A tryptophan on a β-strand, its broad ring available for packing, was the most distinctive residue of this binding site. It belonged to UPF0248 protein CO114_00780, from unclassified Euryarchaeota, and the binder was an antibody Fv.

Target sequence: MPTAKEVLNKIKWSKDIKKAEIWYLHRGAPNNTIVISGNDIVSLHHSFMELEGETMIPYHRLLKIFYDGKLVWERR

Starting design: VH: EVQLVQSGAEVKKPGSSVKVSCKASGGTFSRQDHNWVRQAPGQGLEWMGGIISALGKVNYAQKFQGRVTITADESTSTAYMELSSLRSEDTAVYFCARLGGVNSENHGIWGQGTMVTVSS VL: QSVLTQPPSASGTPGLRVTISCSGSSSNLRRALWNWYQHLPGTAPKLLIHSDDDRASGVPDRFSGSKSGTSASLAISGLQSEDEADYYCAAYKISTIYAVFGGGTKLTVL

Here is the predicted structure of the unmutated complex.
């Protein structure tokens, strides 16, 4: 099974990042979950994805990734 | 095929409240965005707010903050918008719509609109 | 917050190309996704373009969208009389559940 990082990199470089939707864990958010568009990603680093405002989300916080409306990765 | 079906037209007096429903059929509900957009006579489209019930997340346009309440009932696949302290300038057609997400199946799905007339 | 500015009107000649602009002034629009809607009175708006430049299902390829920064553009080539309508840009950001519509552009086909 591919990792979240591998799935995100495949979408970014081989598909269309605007069609990605990412759910990640965040304490204090409703249901401890934040959702973003792949278009919110500034850069994909080795251990984390970078969002606007120098926000760094480690890949281990990712819960689900959808591409073009289909679930393509989910944390066990 | 997903449809958004709204409740019927309403005539209201100033100072009262209105609650409009938007029932989704033929698809998923809880992960989808459900937004409320209105159009007053001779005016443009105006976003009022939206909800994604699976995330427990709601947001409102600043203009309506404090007067609008948007909720959802997952068991009936229905979103609601309640606008309080109605004024004559709230006379408009109110639409529910799926505006966002990256899912092509959800783009461009609008309810038929609900006319709300506020008059004394 | 943000305001999307469209020209209030535009006109075009049948068979030719017209472009409708949409510009925002807020930094929080920087990574929003842009949609374009065609709106005829008495009906719900019809989605033409979503995610900046993707045509909605069933929309002719003479409609195209583009984005640069916080500005977006709708182009209609091969203009037809049936294209006479109101056109709205909208920006949507799912991370904040935030949307804003432009003021609309009334397109006349002459």
């Amino acid at each position: 099974m591919p990792t979240a990082k591998e799935v995100l990199n495949k979408i970014k470089w081989s598909k269309d990042i605007k069609k990605a939707e990412i759910w990640y864990l965040h304490r204090g958010a409703p249901n401890n979950t934040i959702v973003i568009s792949g278009n919110d990603i500034v850069s994909l680093h080795h251990s984390f994805m970078e969002l606007e405002g120098e926000t760094m989300i480690p890949y281990h916080r990712l819960l689900k990734i959808f591409y073009d409306g289909k679930l393509v990765w989910e944390r066990r | 095929e997903v449809q958004l079906v709204q409740s019927g037209a309403e005539v209201k007096k100033p100072g009262s409240s209105v609650k409009v429903s938007c029932k989704a059929s033929g698809g998923t509900f809880s992960r989808q965005d459900h937004n409320w957009v209105r159009q007053a006579p001779g005016q443009g489209l105006e976003w009022m707010g939206g909800i994604i019930s699976a995330l427990g997340k709601v947001n409102y346009a600043q203009k309506f903050q404090g007067r609008v309440t948007i909720t959802a009932d997952e068991s009936t696949s229905t979103a609601y918008m309640e606008l309080s302290s109605l004024r004559s300038e709230d006379t408009a057609v109110y639409f529910c719509a799926r505006l966002g997400g990256v899912n092509s199946e959800n783009h461009g799905i609008w309810g038929q609109g609900t006319m709300v007339t506020v008059s004394s | 917050q943000s305001v999307l500015t469209q020209p209030p009107s535009a006109s075009g000649t049948p068979g030719l190309r017209v472009t409708i602009s949409c510009s925002g002034s807020s930094s929080n629009l920087r990574r929003a996704l842009w949609n374009w809607y065609q709106h005829l009175p008495g009906t719900a708006p019809k989605l033409l373009i979503h995610s900046d430049d993707d045509r909605a299902s069933g929309v002719p390829d003479r409609f195209s969208g583009s984005k640069s920064g916080t500005s977006a553009s709708l182009a209609i080539s091969g203009l037809q009389s049936e294209d006479e309508a109101d056109y709205y840009c909208a920006a949507y950001k799912i991370s904040t559940i935030y949307a804003v519509f432009g003021g609309g552009t009334k397109l006349t086909v002459l």

All structures and binding changes came from computer prediction, with nothing measured at the bench. Residues were numbered sequentially along each chain, without an antibody scheme.

At the start, heavy-chain Arg31 and Leu55 lay against that tryptophan, Trp23, and the arginine also paired with target Glu21. The light chain covered target Ile36 and Ser37 and formed salt bridges to target Lys18 and Glu52.

## Variant 1: heavy-chain N103K

Asn103 in CDR-H3 rested against target Gly69. With lysine there, predicted binding was essentially unchanged. Lysine met the same glycine and found no partner for its charge, so asparagine stayed.

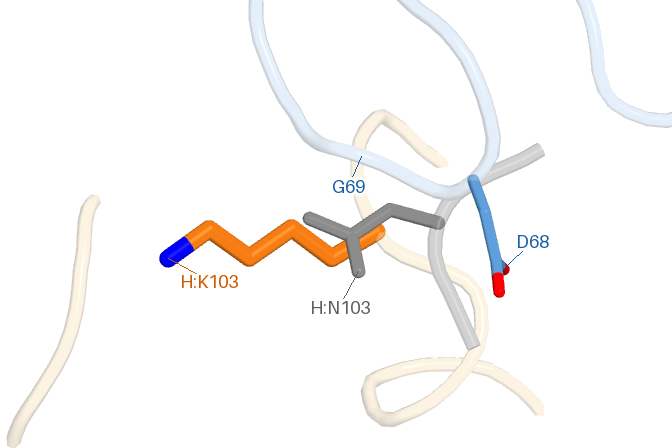
Heavy-chain N103K near target Asp68 and Gly69, with the old side chain gray, the new one orange and target residues blue. Dashes in these pictures mark polar contacts in a single prediction; the text goes by what most predictions agree on, which may be fewer bonds.

## Variant 2: light-chain R30Y

Arg30 in CDR-L1 formed a salt bridge with target Glu52. Tyrosine left predicted binding about the same and was not kept. It only grazed Glu52, but the bridge may have been dispensable because light-chain Arg31 and Lys93 also paired with that glutamate.

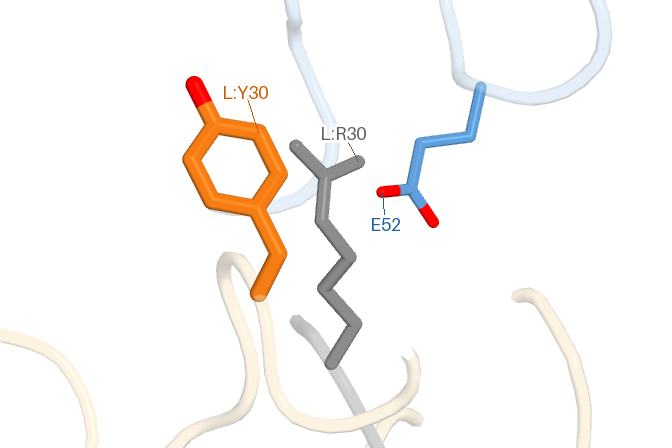
Light-chain R30Y beside target Glu52.

## Variant 3: light-chain L33N and D53A

Leu33 in CDR-L1 touched target Lys18 and Asn39, while Asp53 in CDR-L2 formed a salt bridge with that lysine. The double mutant was predicted to bind worse and was dropped. It could not be placed reliably on the target. Removing either the nonpolar surface or the negative charge beside Lys18 could have been responsible.

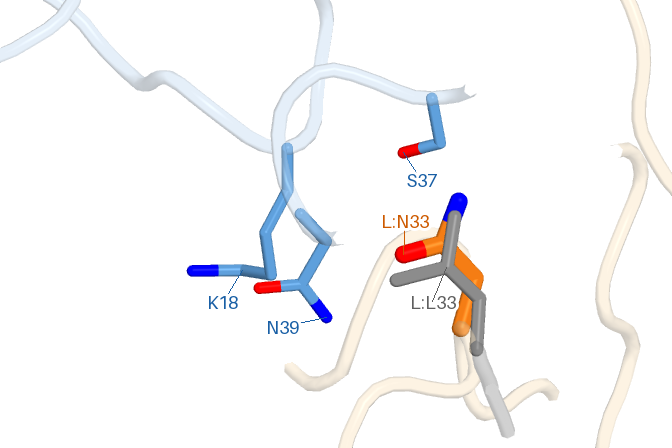
Light-chain L33N with target Lys18, Ser37 and Asn39.

## Variant 4: heavy-chain G56L

Gly56 in CDR-H2 skimmed target loop residues Pro30 and Asn31. Leucine made no appreciable difference to predicted binding. It reached Pro30, but heavy-chain Val102 lost contact with target Ala20, perhaps offsetting the gain. Glycine stayed.

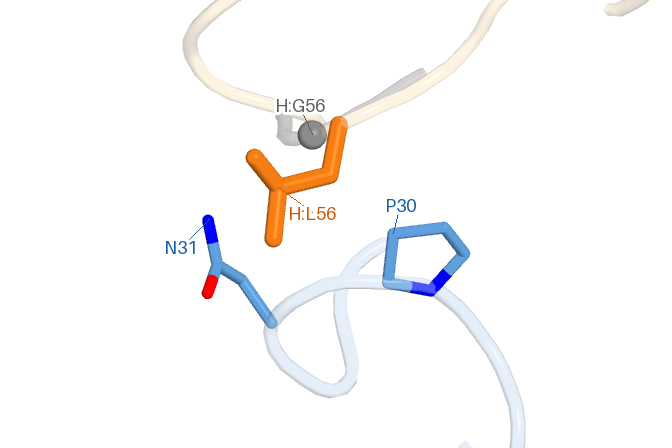
Heavy-chain G56L near target Pro30 and Asn31.

## Variant 5: heavy-chain N103T

Asn103, next to target Gly69, was changed this time to threonine. Predicted binding improved, making this the best design so far. Threonine still touched Gly69, while heavy-chain Val102 drew back from target Ala20 and Glu21. These contacts did not explain the gain, although a short, β-branched residue may have shaped the loop better than asparagine or lysine.

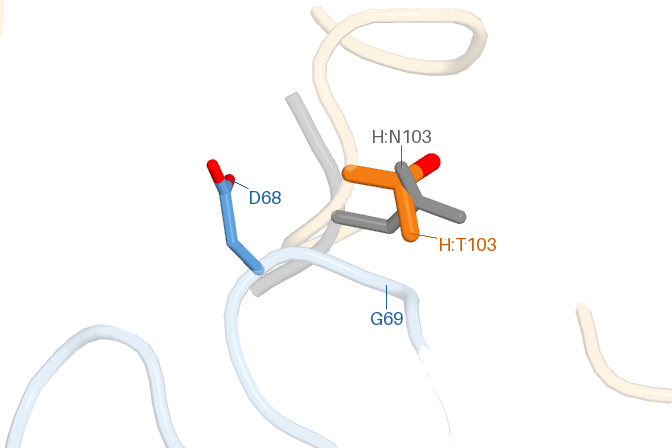
Heavy-chain N103T with target Asp68 and Gly69.

## Variant 6: light-chain I94V

Ile94 in CDR-L3 now lay along target Val35, Ile36 and Ser37. Shortening it to valine reduced predicted binding, so isoleucine remained. Valine merely brushed target Asp40, and heavy-chain contacts with target Asn31, Thr33 and Phe66 were lost. A looser hold on the strand may have shifted the whole Fv.

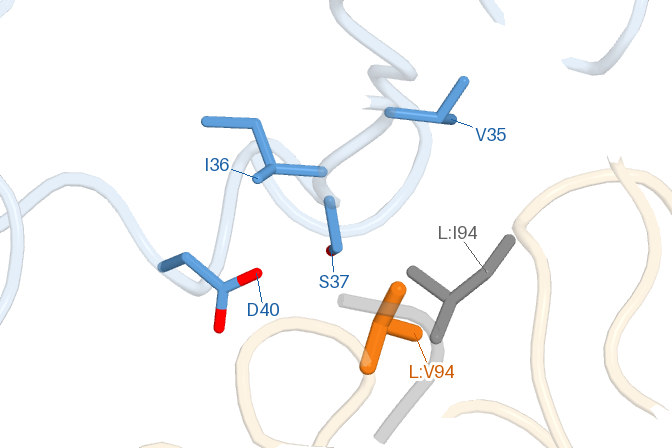
Light-chain I94V with target Val35, Ile36, Ser37 and Asp40.

## Variant 7: heavy-chain S104R and light-chain S95R

Ser104 in CDR-H3 lightly touched target Asp68, and Ser95 in CDR-L3 sat against target Ile36. With both as arginine, predicted binding held level, and neither was kept. Heavy-chain Arg104 paired with Asp68 but approached target Lys19, so repulsion may have cancelled attraction. Light-chain Arg95 added contacts with target Asp40 and Leu51.

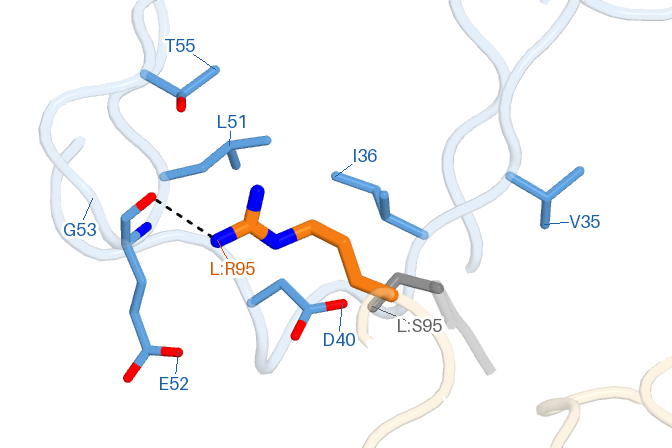
Light-chain S95R among target Ile36, Asp40 and Leu51.

## Variant 8: light-chain S95T

Threonine added a methyl group to Ser95, beside target Ile36. This variant was predicted to bind worse and was discarded. No dependable arrangement of the complex emerged. Since arginine had been tolerated, branching near the backbone seemed a likelier problem than size.

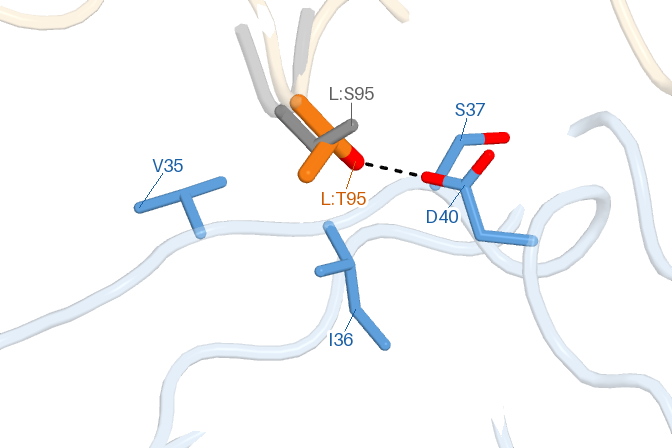
Light-chain S95T near target Val35, Ile36, Ser37 and Asp40.

## Variant 9: light-chain A32I

Ala32 in CDR-L1 made only glancing contact with target Asn39. Isoleucine reduced predicted binding, and alanine was retained. The binding geometry became uncertain, possibly because the bulkier residue disturbed a loop that engaged the target on both sides of it.

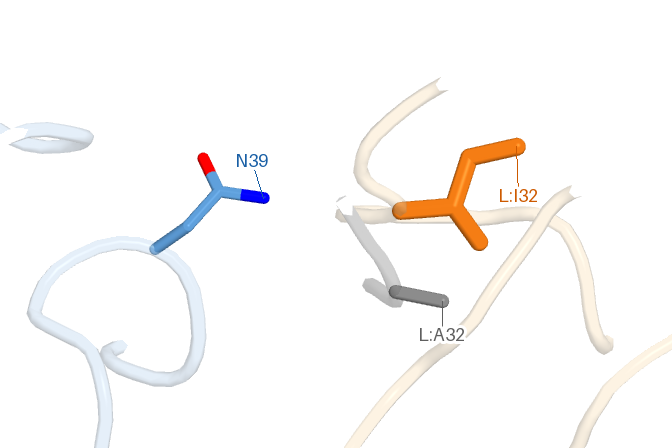
Light-chain A32I beside target Asn39.

## Variant 10: heavy-chain V102R

Val102 in CDR-H3 hovered near target Lys18, Lys19, Glu21, Asp68 and Gly69. Predicted binding was about unchanged with arginine, so valine stayed. A new salt bridge formed to Glu21, but the nearby lysines may have made added positive charge less welcome.

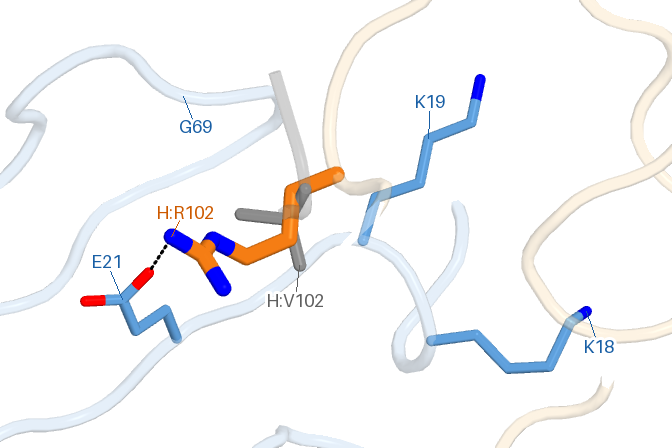
Heavy-chain V102R with target Lys18, Lys19, Glu21 and Gly69.

## Variant 11: light-chain S95R

Ser95, against target Ile36, now became arginine on its own. The variant was predicted to bind about as well as the best design so far and was not adopted. Arginine touched target Ile36, Asp40 and Leu51 and hydrogen-bonded to target Thr55 and the Glu52 backbone. The cost of ordering and desolvating a long, charged side chain may have consumed those gains.

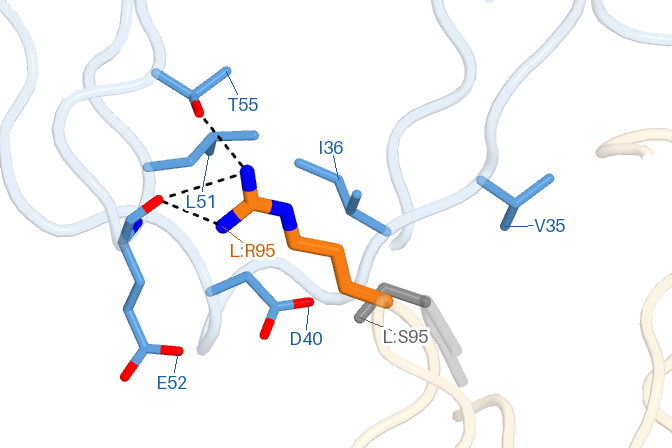
Light-chain S95R with target Ile36, Asp40, Leu51, Glu52 and Thr55.

## Variant 12: heavy-chain T103Q and light-chain D52P

Thr103 in CDR-H3 contacted target Gly69, and Asp52 in CDR-L2 leaned on target Lys18. Replacing both sharply reduced predicted binding, and the pair was rejected. The modelled complex was too uncertain to interpret. Proline may have distorted its loop, or the loss of threonine may have mattered, but the effects could not be separated.

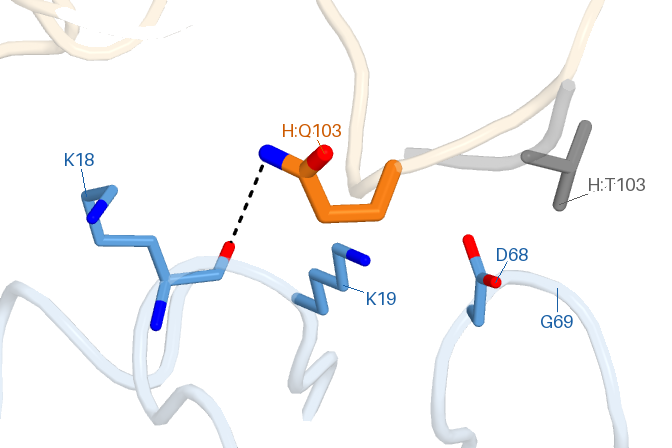
Heavy-chain T103Q near target Lys18, Lys19, Asp68 and Gly69.

## Variant 13: light-chain L33Q

Leu33, against target Lys18 and Asn39, was exchanged for glutamine. Predicted binding was reduced, so leucine stayed. As in the variant carrying asparagine here, no trustworthy placement emerged. Both results suggested a preference for a nonpolar residue, which could lie against the hydrocarbon part of the lysine.

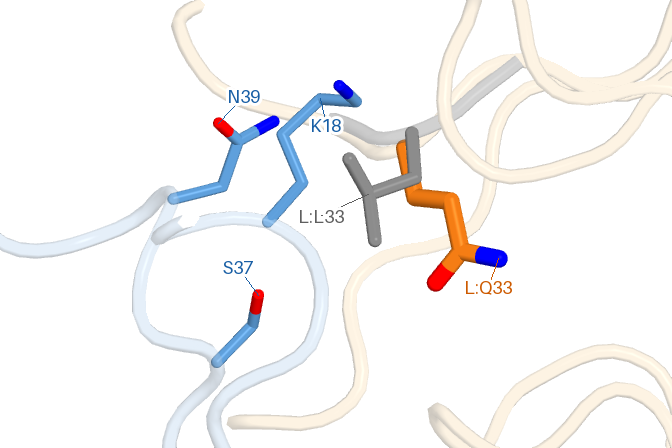
Light-chain L33Q with target Lys18, Ser37 and Asn39.

## Variant 14: heavy-chain S53R

Ser53 in CDR-H2 just reached target Asn31. The arginine variant was predicted to bind worse and was set aside. Arginine found no consistent partner, and heavy-chain Leu55 lost contact with target Thr33, suggesting that the extra bulk had displaced the loop.

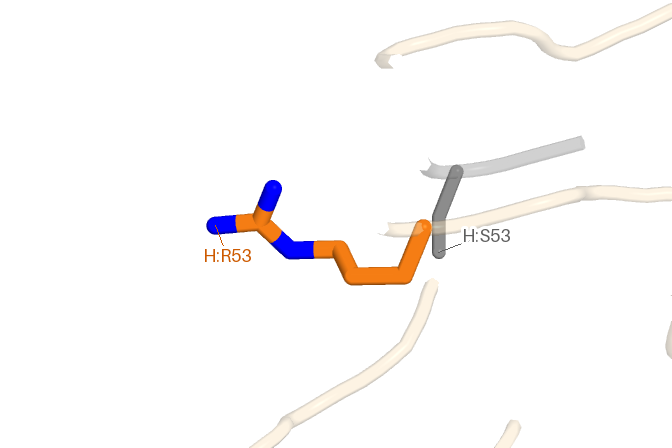
Heavy-chain S53R, with no target residue close enough to be drawn.

## Variant 15: heavy-chain L55F and V102M

Leu55 in CDR-H2 covered target Trp23, Thr33 and Val35, while Val102 in CDR-H3 sat loosely near target Glu21. Enlarging both left predicted binding much the same, and neither mutation was kept. Phenylalanine retained leucine's partners, and methionine reached target Glu21 and Ser37. Light-chain Ile94 lost contact with target Ile36, which may have evened the balance.

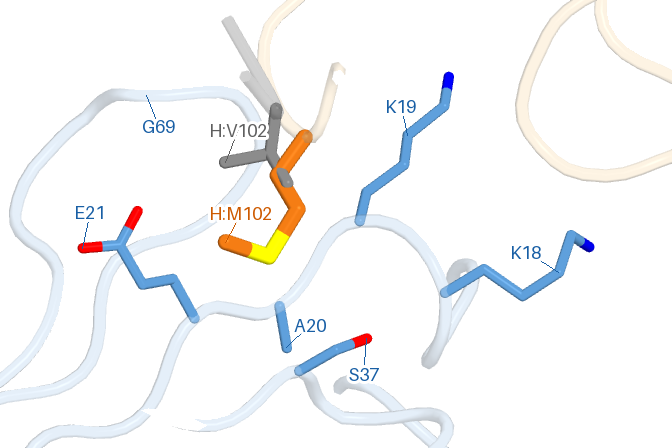
Heavy-chain V102M near target Lys18, Lys19, Glu21 and Ser37.

## Variant 16: heavy-chain L55V and light-chain I94L

Heavy-chain Leu55 lay on target Trp23, Thr33 and Val35, and light-chain Ile94 on target Val35, Ile36 and Ser37. Together the mutations improved predicted binding, and both joined N103T in the best design so far. Valine kept the same partners and leucine held Ile36 and Ser37, although light-chain Arg31 lost its salt bridge to target Glu52. A better fit of shapes was plausible, but neither mutation could be credited alone.

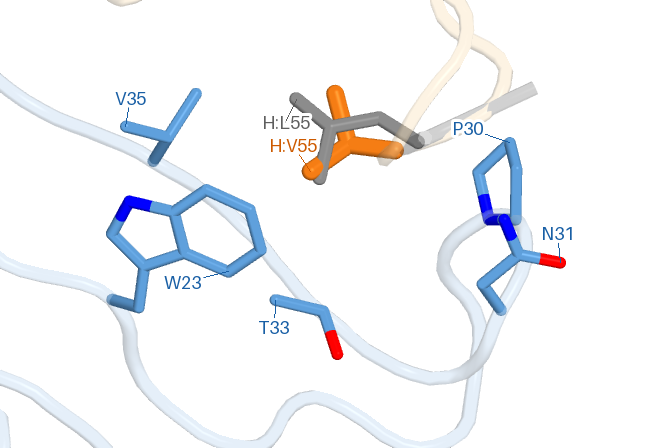
Heavy-chain L55V with target Trp23, Thr33 and Val35.

## Variant 17: light-chain L94F

The new Leu94 touched target Ile36 and Ser37. With phenylalanine, predicted binding was reduced, so leucine remained. The ring also reached target Val35, but heavy-chain Val102 lost target Lys19 and light-chain Arg31 lost target Asp40. Given the earlier result with valine, this position appeared to suit an intermediate size.

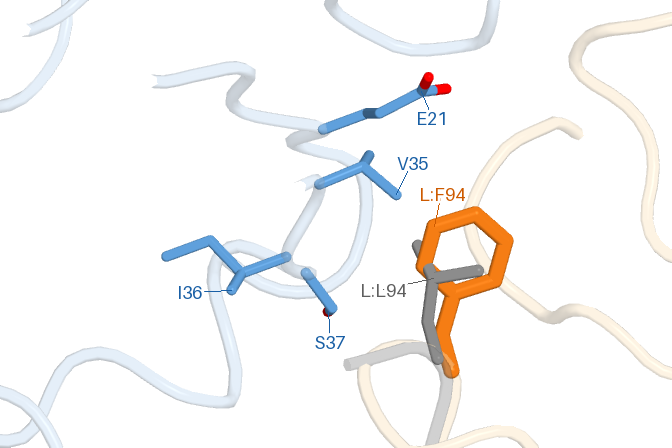
Light-chain L94F with target Glu21, Val35, Ile36 and Ser37.

## Variant 18: heavy-chain G101I

Gly101 in CDR-H3 had no lasting contact with the target. The isoleucine variant was predicted to bind better and was kept. Its side chain settled against target Glu21 and Ser37, and light-chain Lys93 gained a salt bridge to target Asp40. Filling vacant space probably outweighed the loss of hydrogen bonds to target Asn31 and Asp40 and of a contact with target Lys19.

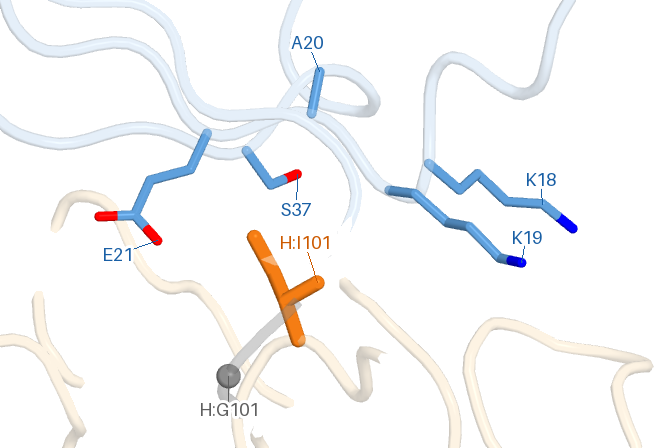
Heavy-chain G101I near target Lys18, Lys19, Ala20, Glu21 and Ser37.

## The resulting design

Variant 18 was the overall best, carrying heavy-chain L55V, G101I and N103T with light-chain I94L. It was predicted to bind far better than the starting design, through a confidently modelled interface.

Final sequence: VH: EVQLVQSGAEVKKPGSSVKVSCKASGGTFSRQDHNWVRQAPGQGLEWMGGIISAVGKVNYAQKFQGRVTITADESTSTAYMELSSLRSEDTAVYFCARLGIVTSENHGIWGQGTMVTVSS VL: QSVLTQPPSASGTPGLRVTISCSGSSSNLRRALWNWYQHLPGTAPKLLIHSDDDRASGVPDRFSGSKSGTSASLAISGLQSEDEADYYCAAYKLSTIYAVFGGGTKLTVL

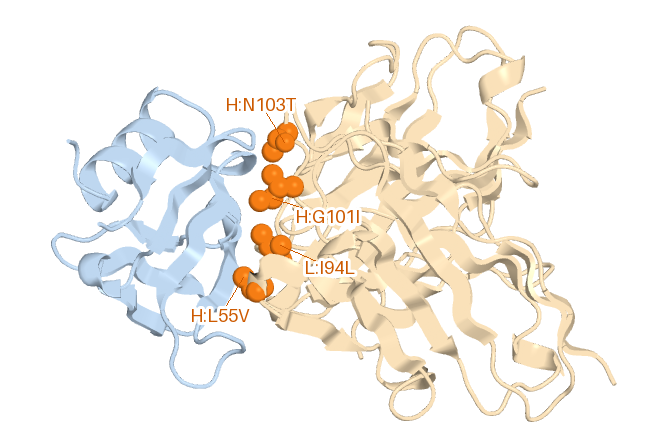
The final complex, with the target pale blue, the binder pale orange and side chains that differ from the start as orange spheres.

## What the predictions favored

Across the target's strands, the predictions favored moderately sized aliphatic side chains: heavy-chain Val55 on target Trp23, Thr33 and Val35, heavy-chain Ile101 on target Glu21 and Ser37, and light-chain Leu94 along target Val35 to Ser37. At the target's Asp68–Gly69 loop, they favored threonine at heavy-chain position 103, next to a hydrogen-bonding Ser104.

Charged residues completed the modelled interface. Heavy-chain Arg31 engaged target Glu21 and Trp23, light-chain Arg31 hydrogen-bonded to target Asn39, and light-chain Lys93 paired with target Asp40 and Glu52, although none of the three was varied. Near target Lys18 and Asn39, the predictions supported keeping the nonpolar light-chain Leu33 and, less certainly, the acidic light-chain Asp52 and Asp53.

The mutations to avoid were a polar amide at light-chain position 33, valine or phenylalanine at light-chain 94, threonine at light-chain 95, and added bulk at light-chain 32 or heavy-chain 53. No variant with an added arginine or lysine improved predicted binding, even when a new salt bridge formed. The predicted gains came from uncharged side chains of modest size.